Flat aromatic and aliphatic side chains lay close to charged ones at this site, so a binder faced the problem of covering nonpolar surface while accommodating the arginines, lysines and glutamates around it. The target was molybdopterin converting factor from Thermogladius calderae. All structures and outcomes described here came from model predictions, and none was measured in an experiment.

Target sequence: MTLIVRAELVEGDIAGRLKGILEEVSKTAVDKEVGGVEVFMGVVKGRVGGFKVEKLVYTAYKEVAERVLERIAREEAEKNSLEAVVILHRLGEVRPGEATVIIVAAGRGRDEVNRATRVIIDRVKKEAPIFKLEVREDGEYWVIGDETRVKRARS

Starting binder sequence: MKERLEELDRLFDEVPEGEEAEAFIEVLRRWKEFFERIEEESEEEEDEEDDEFSRFTIEKLKEFIFN

This is the structural model for those sequences.
């Protein structure tokens, strides 16, 4: 069985794809030393800074962003001796409660998959060429990294 | 790539003064590092995909800064 390394920017629902990904990973694991699979799912927060969030908008040049995400997945899979890494990231409008990103990492044990998943999450947020706009009841905010927000000026 | 980096450098000079100026500068710095990494990974002539990406990105950065 070959290493699963895949990344995709998806304009539609990604949570619904998780079952199929886990089945694929599990099937690949039958002949391998896979003892742990970890899933991280980022979700749009309903409130930020005491304000209601209406939606997030992700914008990217798809082909280059997917190339960057796949490189992150491949590098971390190799570094941590993982058998699978899959990254799905939403593109376009995403509403509160909906998944924004899904990371699946499969490897020998929980230490490897936990460590890899955390690093992958951090690298996606720091390195992926994806613009994030947060639309709140009090205005629109460009989101930089994890926590920095710059309010969009109105015309 | 040289043209792309020159355009990005001009954006540094165009950032409006104000309480958000440092955040805008940090965004530009991160994207400049990204462009430089693409340049380092490509020892050959720049392809069309990277050119389209850089033009898309600079347009978005202008939108980000000037709203």
């Amino acid at each position: 069985m070959t290493l699963i390394v895949r990344a995709e920017l998806v304009e539609g629902d990604i949570a619904g794809r998780l079952k199929g990904i886990l089945e694929e990973v599990s099937k690949t694991a039958v002949d391998k030393e896979v003892g742990g699979v970890e899933v991280f799912m980022g979700v749009v927060k309903g409130r930020v800074g005491g304000f209601k969030v209406e939606k997030l908008v992700y914008t990217a040049y798809k082909e280059v962003a997917e190339r960057v995400l796949e490189r992150i997945a491949r590098e971390e899979a190799e570094k941590n001796s993982l058998e699978a890494v899959v990254i799905l990231h939403r593109l376009g409008e995403v509403r509160p409660g909906e998944a924004t990103v899904i990371i699946v990492a499969a490897g020998r044990g929980r230490d490897e998959v936990n460590r890899a998943t955390r690093v992958i999450i951090d690298r996606v947020k720091k390195e992926a060429p994806i613009f994030k706009l947060e639309v709140r009841e009090d205005g629109e905010y460009w989101v930089i990294g994890d926590e920095t927000r710059v309010k969009r000026a109105r015309s | 790539m040289k043209e792309r980096l020159e355009e990005l450098d001009r954006l540094f000079d165009e950032v409006p003064e104000g309480e958000e100026a440092e955040a805008f500068i940090e965004v530009l710095r991160r994207w400049k590092e990204f462009f430089e990494r693409i340049e380092e990974e490509s020892e050959e002539e720049e392809d069309e995909e990277d050119d389209e990406f850089s033009r898309f990105t600079i347009e978005k950065l202008k939108e980000f800064i000037f709203n």

The binder, a 67-residue miniprotein, met the target with its second and third helices. These lay across a target helix carrying V64, R67, V68 and R71, loops carrying Y61 and P129, and strands carrying F131, W142, I144 and V150. Each mutant had one substitution in the binder and was compared with the best design so far, initially the starting sequence.

F53I lowered predicted affinity sharply. The phenylalanine, in the binder's third helix, had rested against target Y61, V64 and P129. With isoleucine the binder could not be placed reliably, so no new contacts could be read. A shorter, branched side chain probably could not span this patch as the ring had.

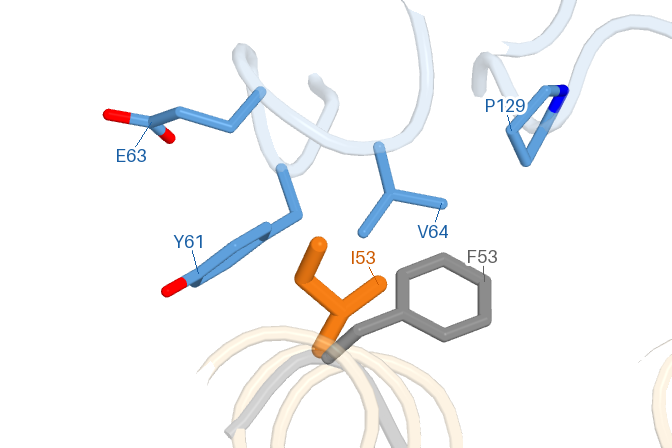
F53I laid onto the earlier design's pose near target Y61, E63, V64 and P129, with the old side chain gray, the new one orange and target residues blue. Dashes in these pictures mark polar contacts in a single prediction; the description keeps to bonds found in a majority of the models.

E52N was predicted to impair binding severely. The neighboring glutamate had both hydrogen-bonded to target Y61 and lain against it, and the mutant's position on the target was uncertain. Asparagine can also form hydrogen bonds, but it is shorter and uncharged, and may have made a poorer partner for the tyrosine.

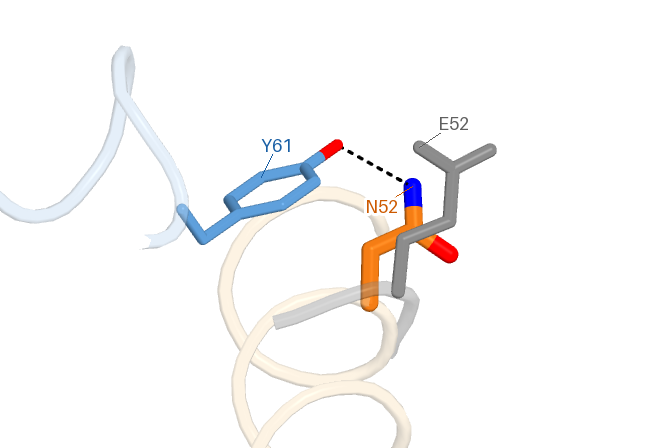
E52N beside target Y61.

With F53L, predicted affinity was lower. No dependable arrangement replaced the ring's contacts with target Y61, V64 and P129. Leucine is hydrophobic but lacks a flat aromatic face, which suggested that shape mattered here as well as nonpolar character.

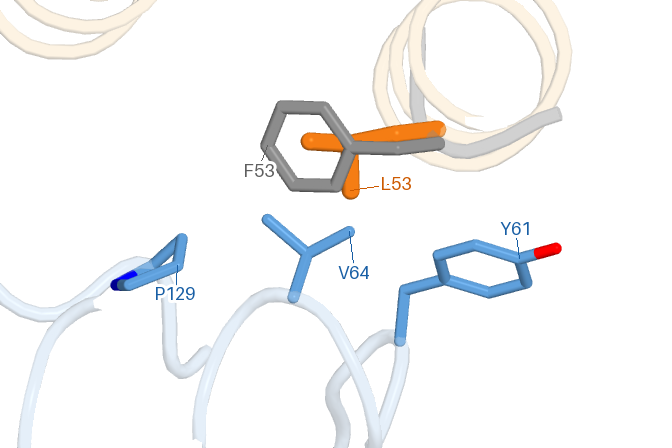
F53L with target Y61, V64 and P129.

V27N, in the second helix, gave much lower predicted affinity. Valine had touched target I144, whereas the mutant had no well-defined binding mode. Asparagine brings a polar amide close to the backbone and is a weak helix former, and either property could have been costly beside an isoleucine.

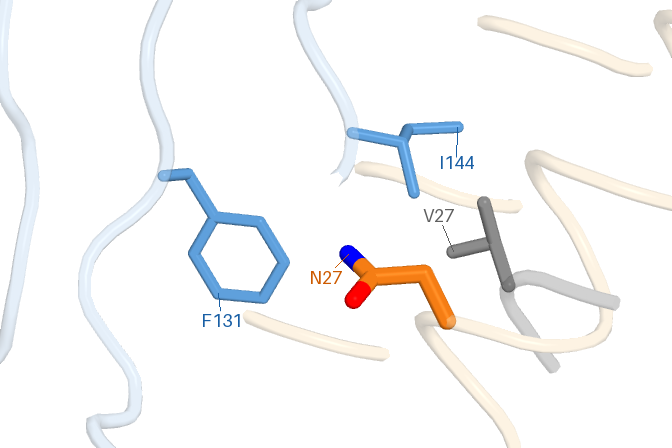
V27N near target F131 and I144.

Substituting the binder's E63 with leucine, E63L, was predicted to impair binding. The glutamate had formed a salt bridge with target R152. The mutant complex was too uncertain to interpret, but leucine could not have supplied that charge pairing, a plausible source of the loss.

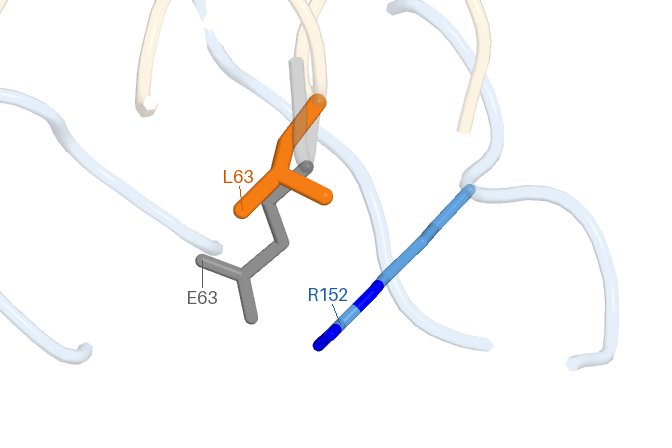
Binder substitution E63L beside target R152.

Predicted affinity fell far for F53V. Valine is smaller still than isoleucine or leucine, and presumably left much of the surface of target Y61, V64 and P129 uncovered. Again the binder was not positioned with any certainty.

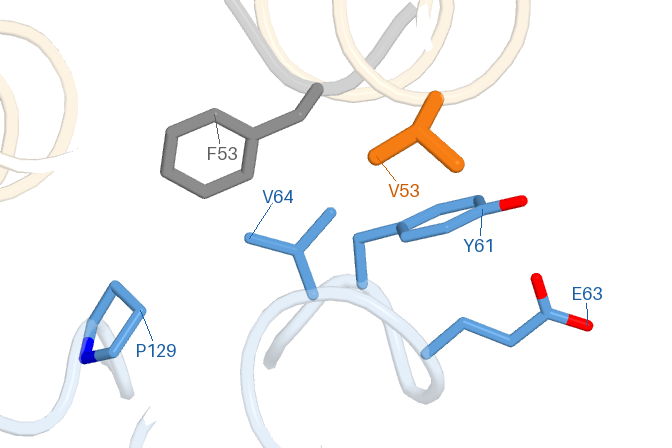
F53V with target Y61, E63, V64 and P129.

E20L lowered predicted affinity. The glutamate, in the second helix, had leaned against target V150, and the leucine mutant gave no trustworthy placement. Leucine might seem a natural partner for valine, but V150 is flanked in the target sequence by R149 and K151, and these surroundings may have favored a polar group.

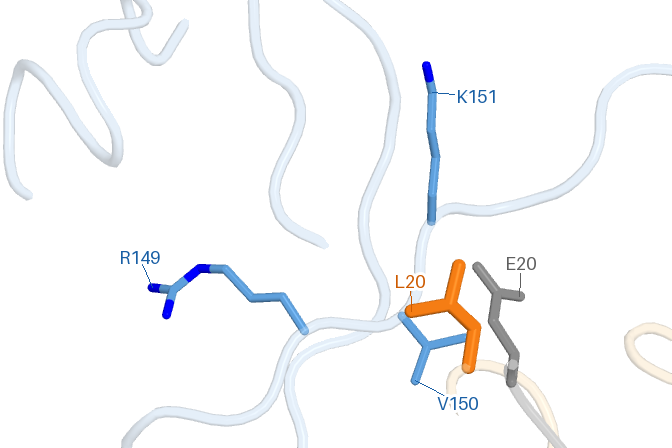
E20L laid onto the earlier design's pose near target R149, V150 and K151.

E20H was predicted to improve binding. Histidine kept the contact with target V150, and elsewhere the binder's E63 came to touch target W142. An imidazole offers a flat face to a valine while keeping polar edges, which may have suited this spot, although the contacts did not establish the cause. This mutant became the best design so far.

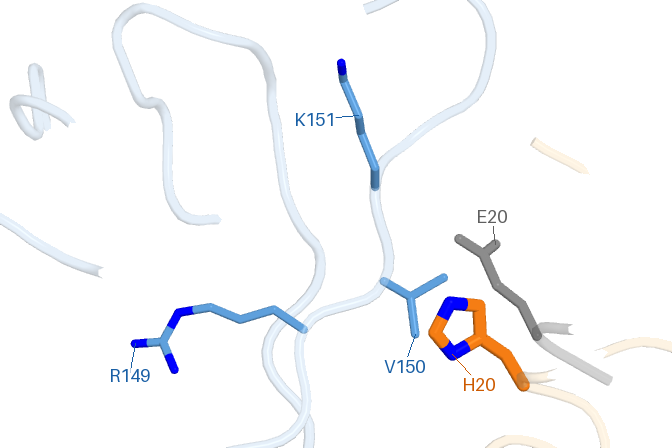
E20H with target R149, V150 and K151.

F53L, now made alongside H20, gave much lower predicted affinity. As before, removing the ring from target Y61, V64 and P129 left the binder without a clear placement. Histidine at position 20 evidently did not compensate.

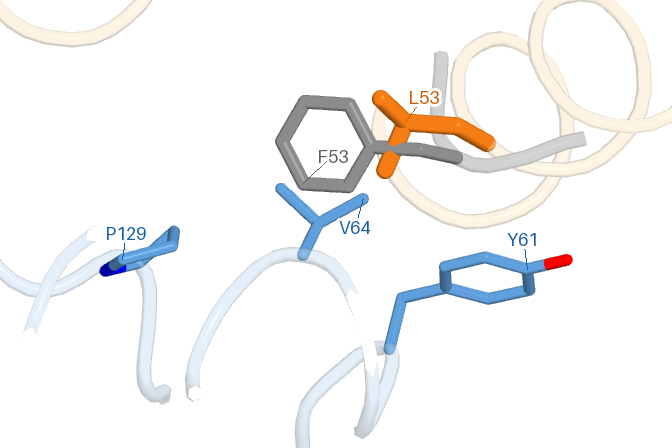
F53L near target Y61, V64 and P129.

F56E was predicted to impair binding greatly. One helical turn beyond position 53, this phenylalanine had covered target T59, A60 and Y61. The mutant's docking was unresolved. Glutamate removed a broad nonpolar surface and probably put a charge where it would be costly to strip away water.

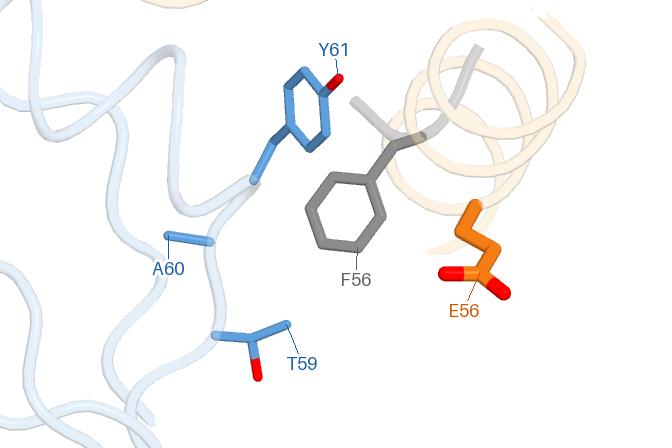
F56E with target T59, A60 and Y61.

For L61F, predicted affinity was far lower. The binder's leucine, in the third helix, had sat against target F131, and no reliable complex emerged with phenylalanine. Aromatic rings often pair well, but this space may have been too tight for a larger, stiffer side chain.

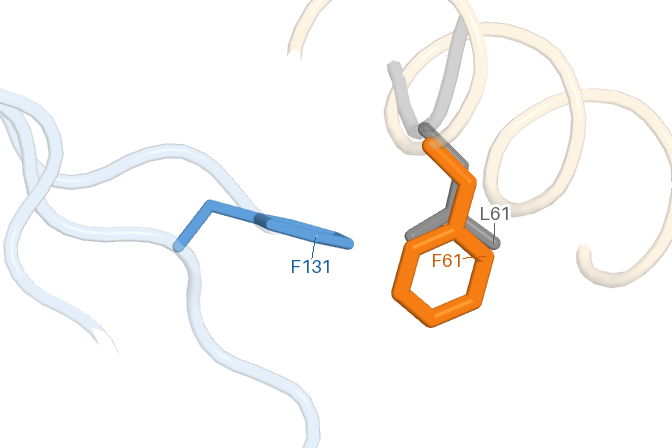
L61F beside target F131.

F53P brought a steep drop in predicted affinity, with no credible geometry to examine. Proline removed the ring that had met target Y61, V64 and P129. It also lacks a backbone amide hydrogen, so it may have distorted the third helix as well.

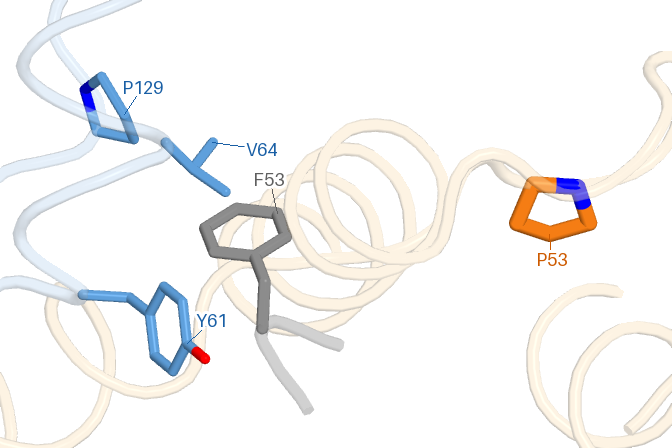
F53P laid onto the earlier design's pose near target Y61, V64 and P129.

R37D left predicted affinity essentially unchanged. The arginine, in the second helix, had been close to the like charge of target R71. Aspartate removed that pairing but found no persistent partner, and the salt bridge between binder E63 and target R152 disappeared. These effects may have offset each other, or both may have been minor. The substitution was not carried forward.

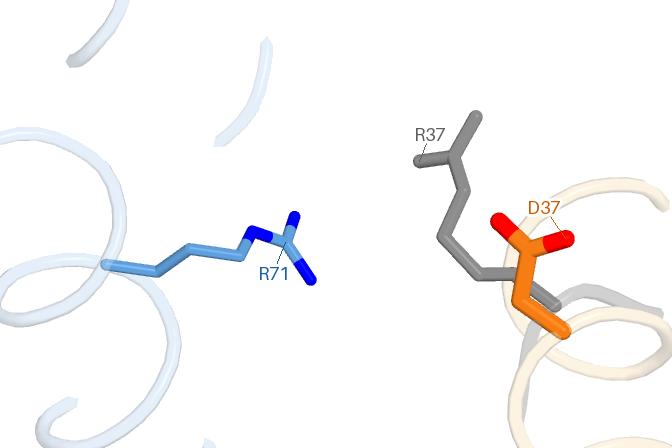
R37D near target R71.

H20V was predicted to impair binding markedly. Histidine's contact with target V150 gave way to an uncertain complex. Both aliphatic residues tried here had now done worse than the polar residue they replaced, consistent with a site that wanted some polarity as well as enough length to reach V150.

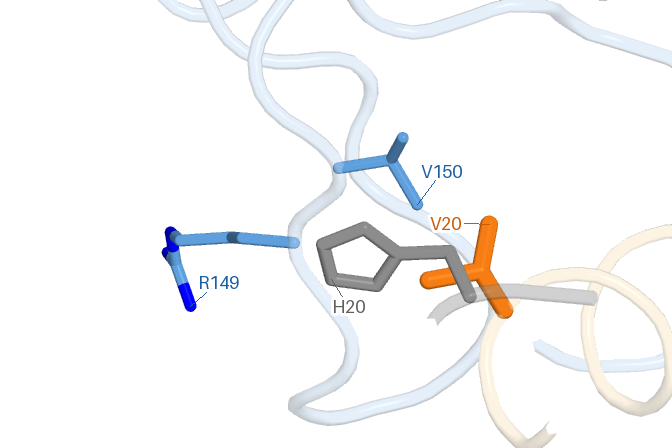
H20V with target R149 and V150.

F34I made predicted affinity much higher. In the best design so far, this second-helix phenylalanine had touched target V64, V68 and P129. Isoleucine kept P129 and exchanged the valines for target E127. Meanwhile binder I38 took up contact with V68, binder E41 settled against target R71, and binder R30 hydrogen-bonded to the backbone of target K125. Binder R37 also no longer crowded the positive charge of R71. The smaller side chain may have let the helix seat more closely, spreading the benefit among its neighbors. This mutant, carrying H20 and I34, became the best design so far.

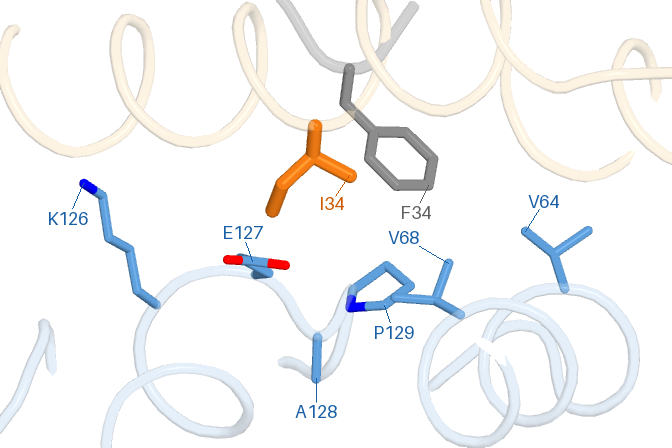
F34I with target V64, V68, K126, E127, A128 and P129.

Predicted affinity was lower with L61V. Valine still touched target F131, as leucine had, so the contacts alone did not explain the loss. It may have filled the space less completely or supported the helix less well. Together with L61F, this suggested that leucine had about the size and shape the space allowed.

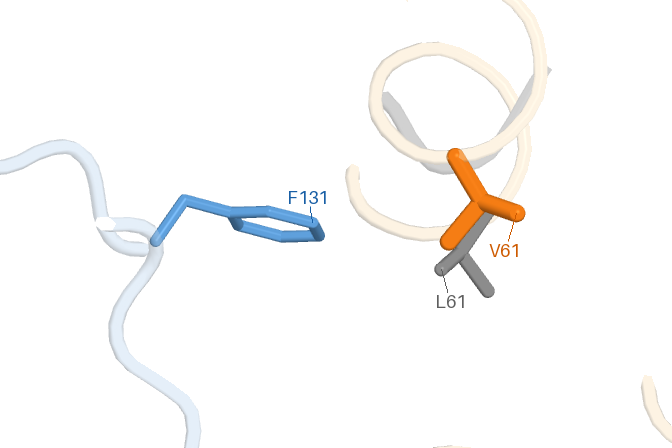
L61V beside target F131.

V27E was predicted to improve binding. Glutamate kept valine's contact with target I144 and extended to target W142, while binder F24 gained contact with both. Binder R30 gave up its hydrogen bond to the backbone of target K125 and came to lie against K126, and binder E46 lost its contact and salt bridge with target R67. Glutamate is longer than asparagine and more at home in a helix, and its methylene groups could plausibly meet nonpolar surface while the carboxylate stayed in water. That would fit the opposite result with V27N, although that mutant had lacked H20 and I34. V27E was kept.

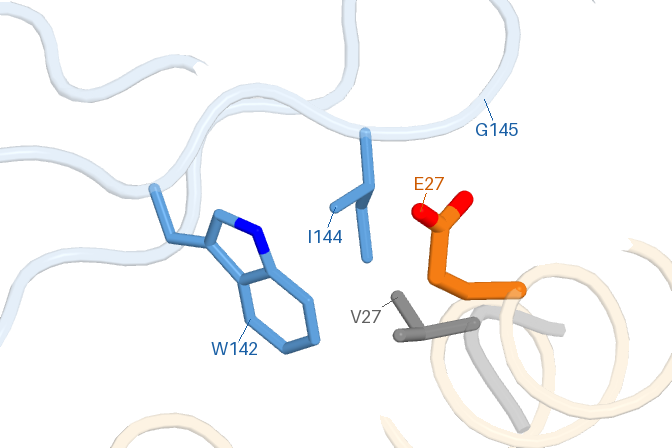
V27E with target W142, I144 and G145.

The best design overall combined E20H, F34I and V27E, all in the second helix. Its predicted affinity was much higher than that of the starting design, and its interface was modelled with confidence.

Final binder sequence: MKERLEELDRLFDEVPEGEHAEAFIEELRRWKEIFERIEEESEEEEDEEDDEFSRFTIEKLKEFIFN

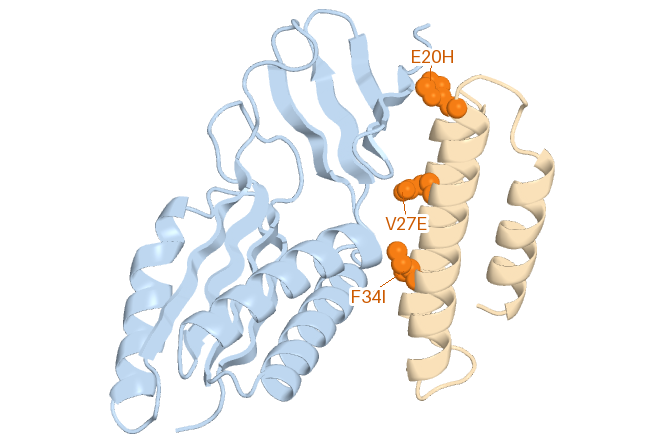
The whole final complex, with the target pale blue, the binder pale orange and the side chains that differ from the start as orange spheres.

For this target, the predictions favored a third helix with phenylalanine at binder position 53, against target Y61, V64 and P129, and at 56, against T59, A60 and Y61. They also favored a medium-sized leucine at 61 against target F131, and glutamates at 52 and 63 to meet target Y61 and R152. Binder W31 and F64 added aromatic contact around target F131, and E41, E49 and D50 paired with target R71 or R67, but none of these was tested by substitution.

On the second helix, the predictions favored histidine at 20 against target V150, a long glutamate at 27 reaching W142 and I144, and a compact isoleucine in place of the ring at 34, beside E127 and P129. Reversing the charge at 37 brought no predicted benefit. The choices to avoid were aliphatic residues or proline at 53, glutamate at 56, asparagine at 27 or 52, leucine or valine at 20, leucine at 63, and either phenylalanine or valine at 61.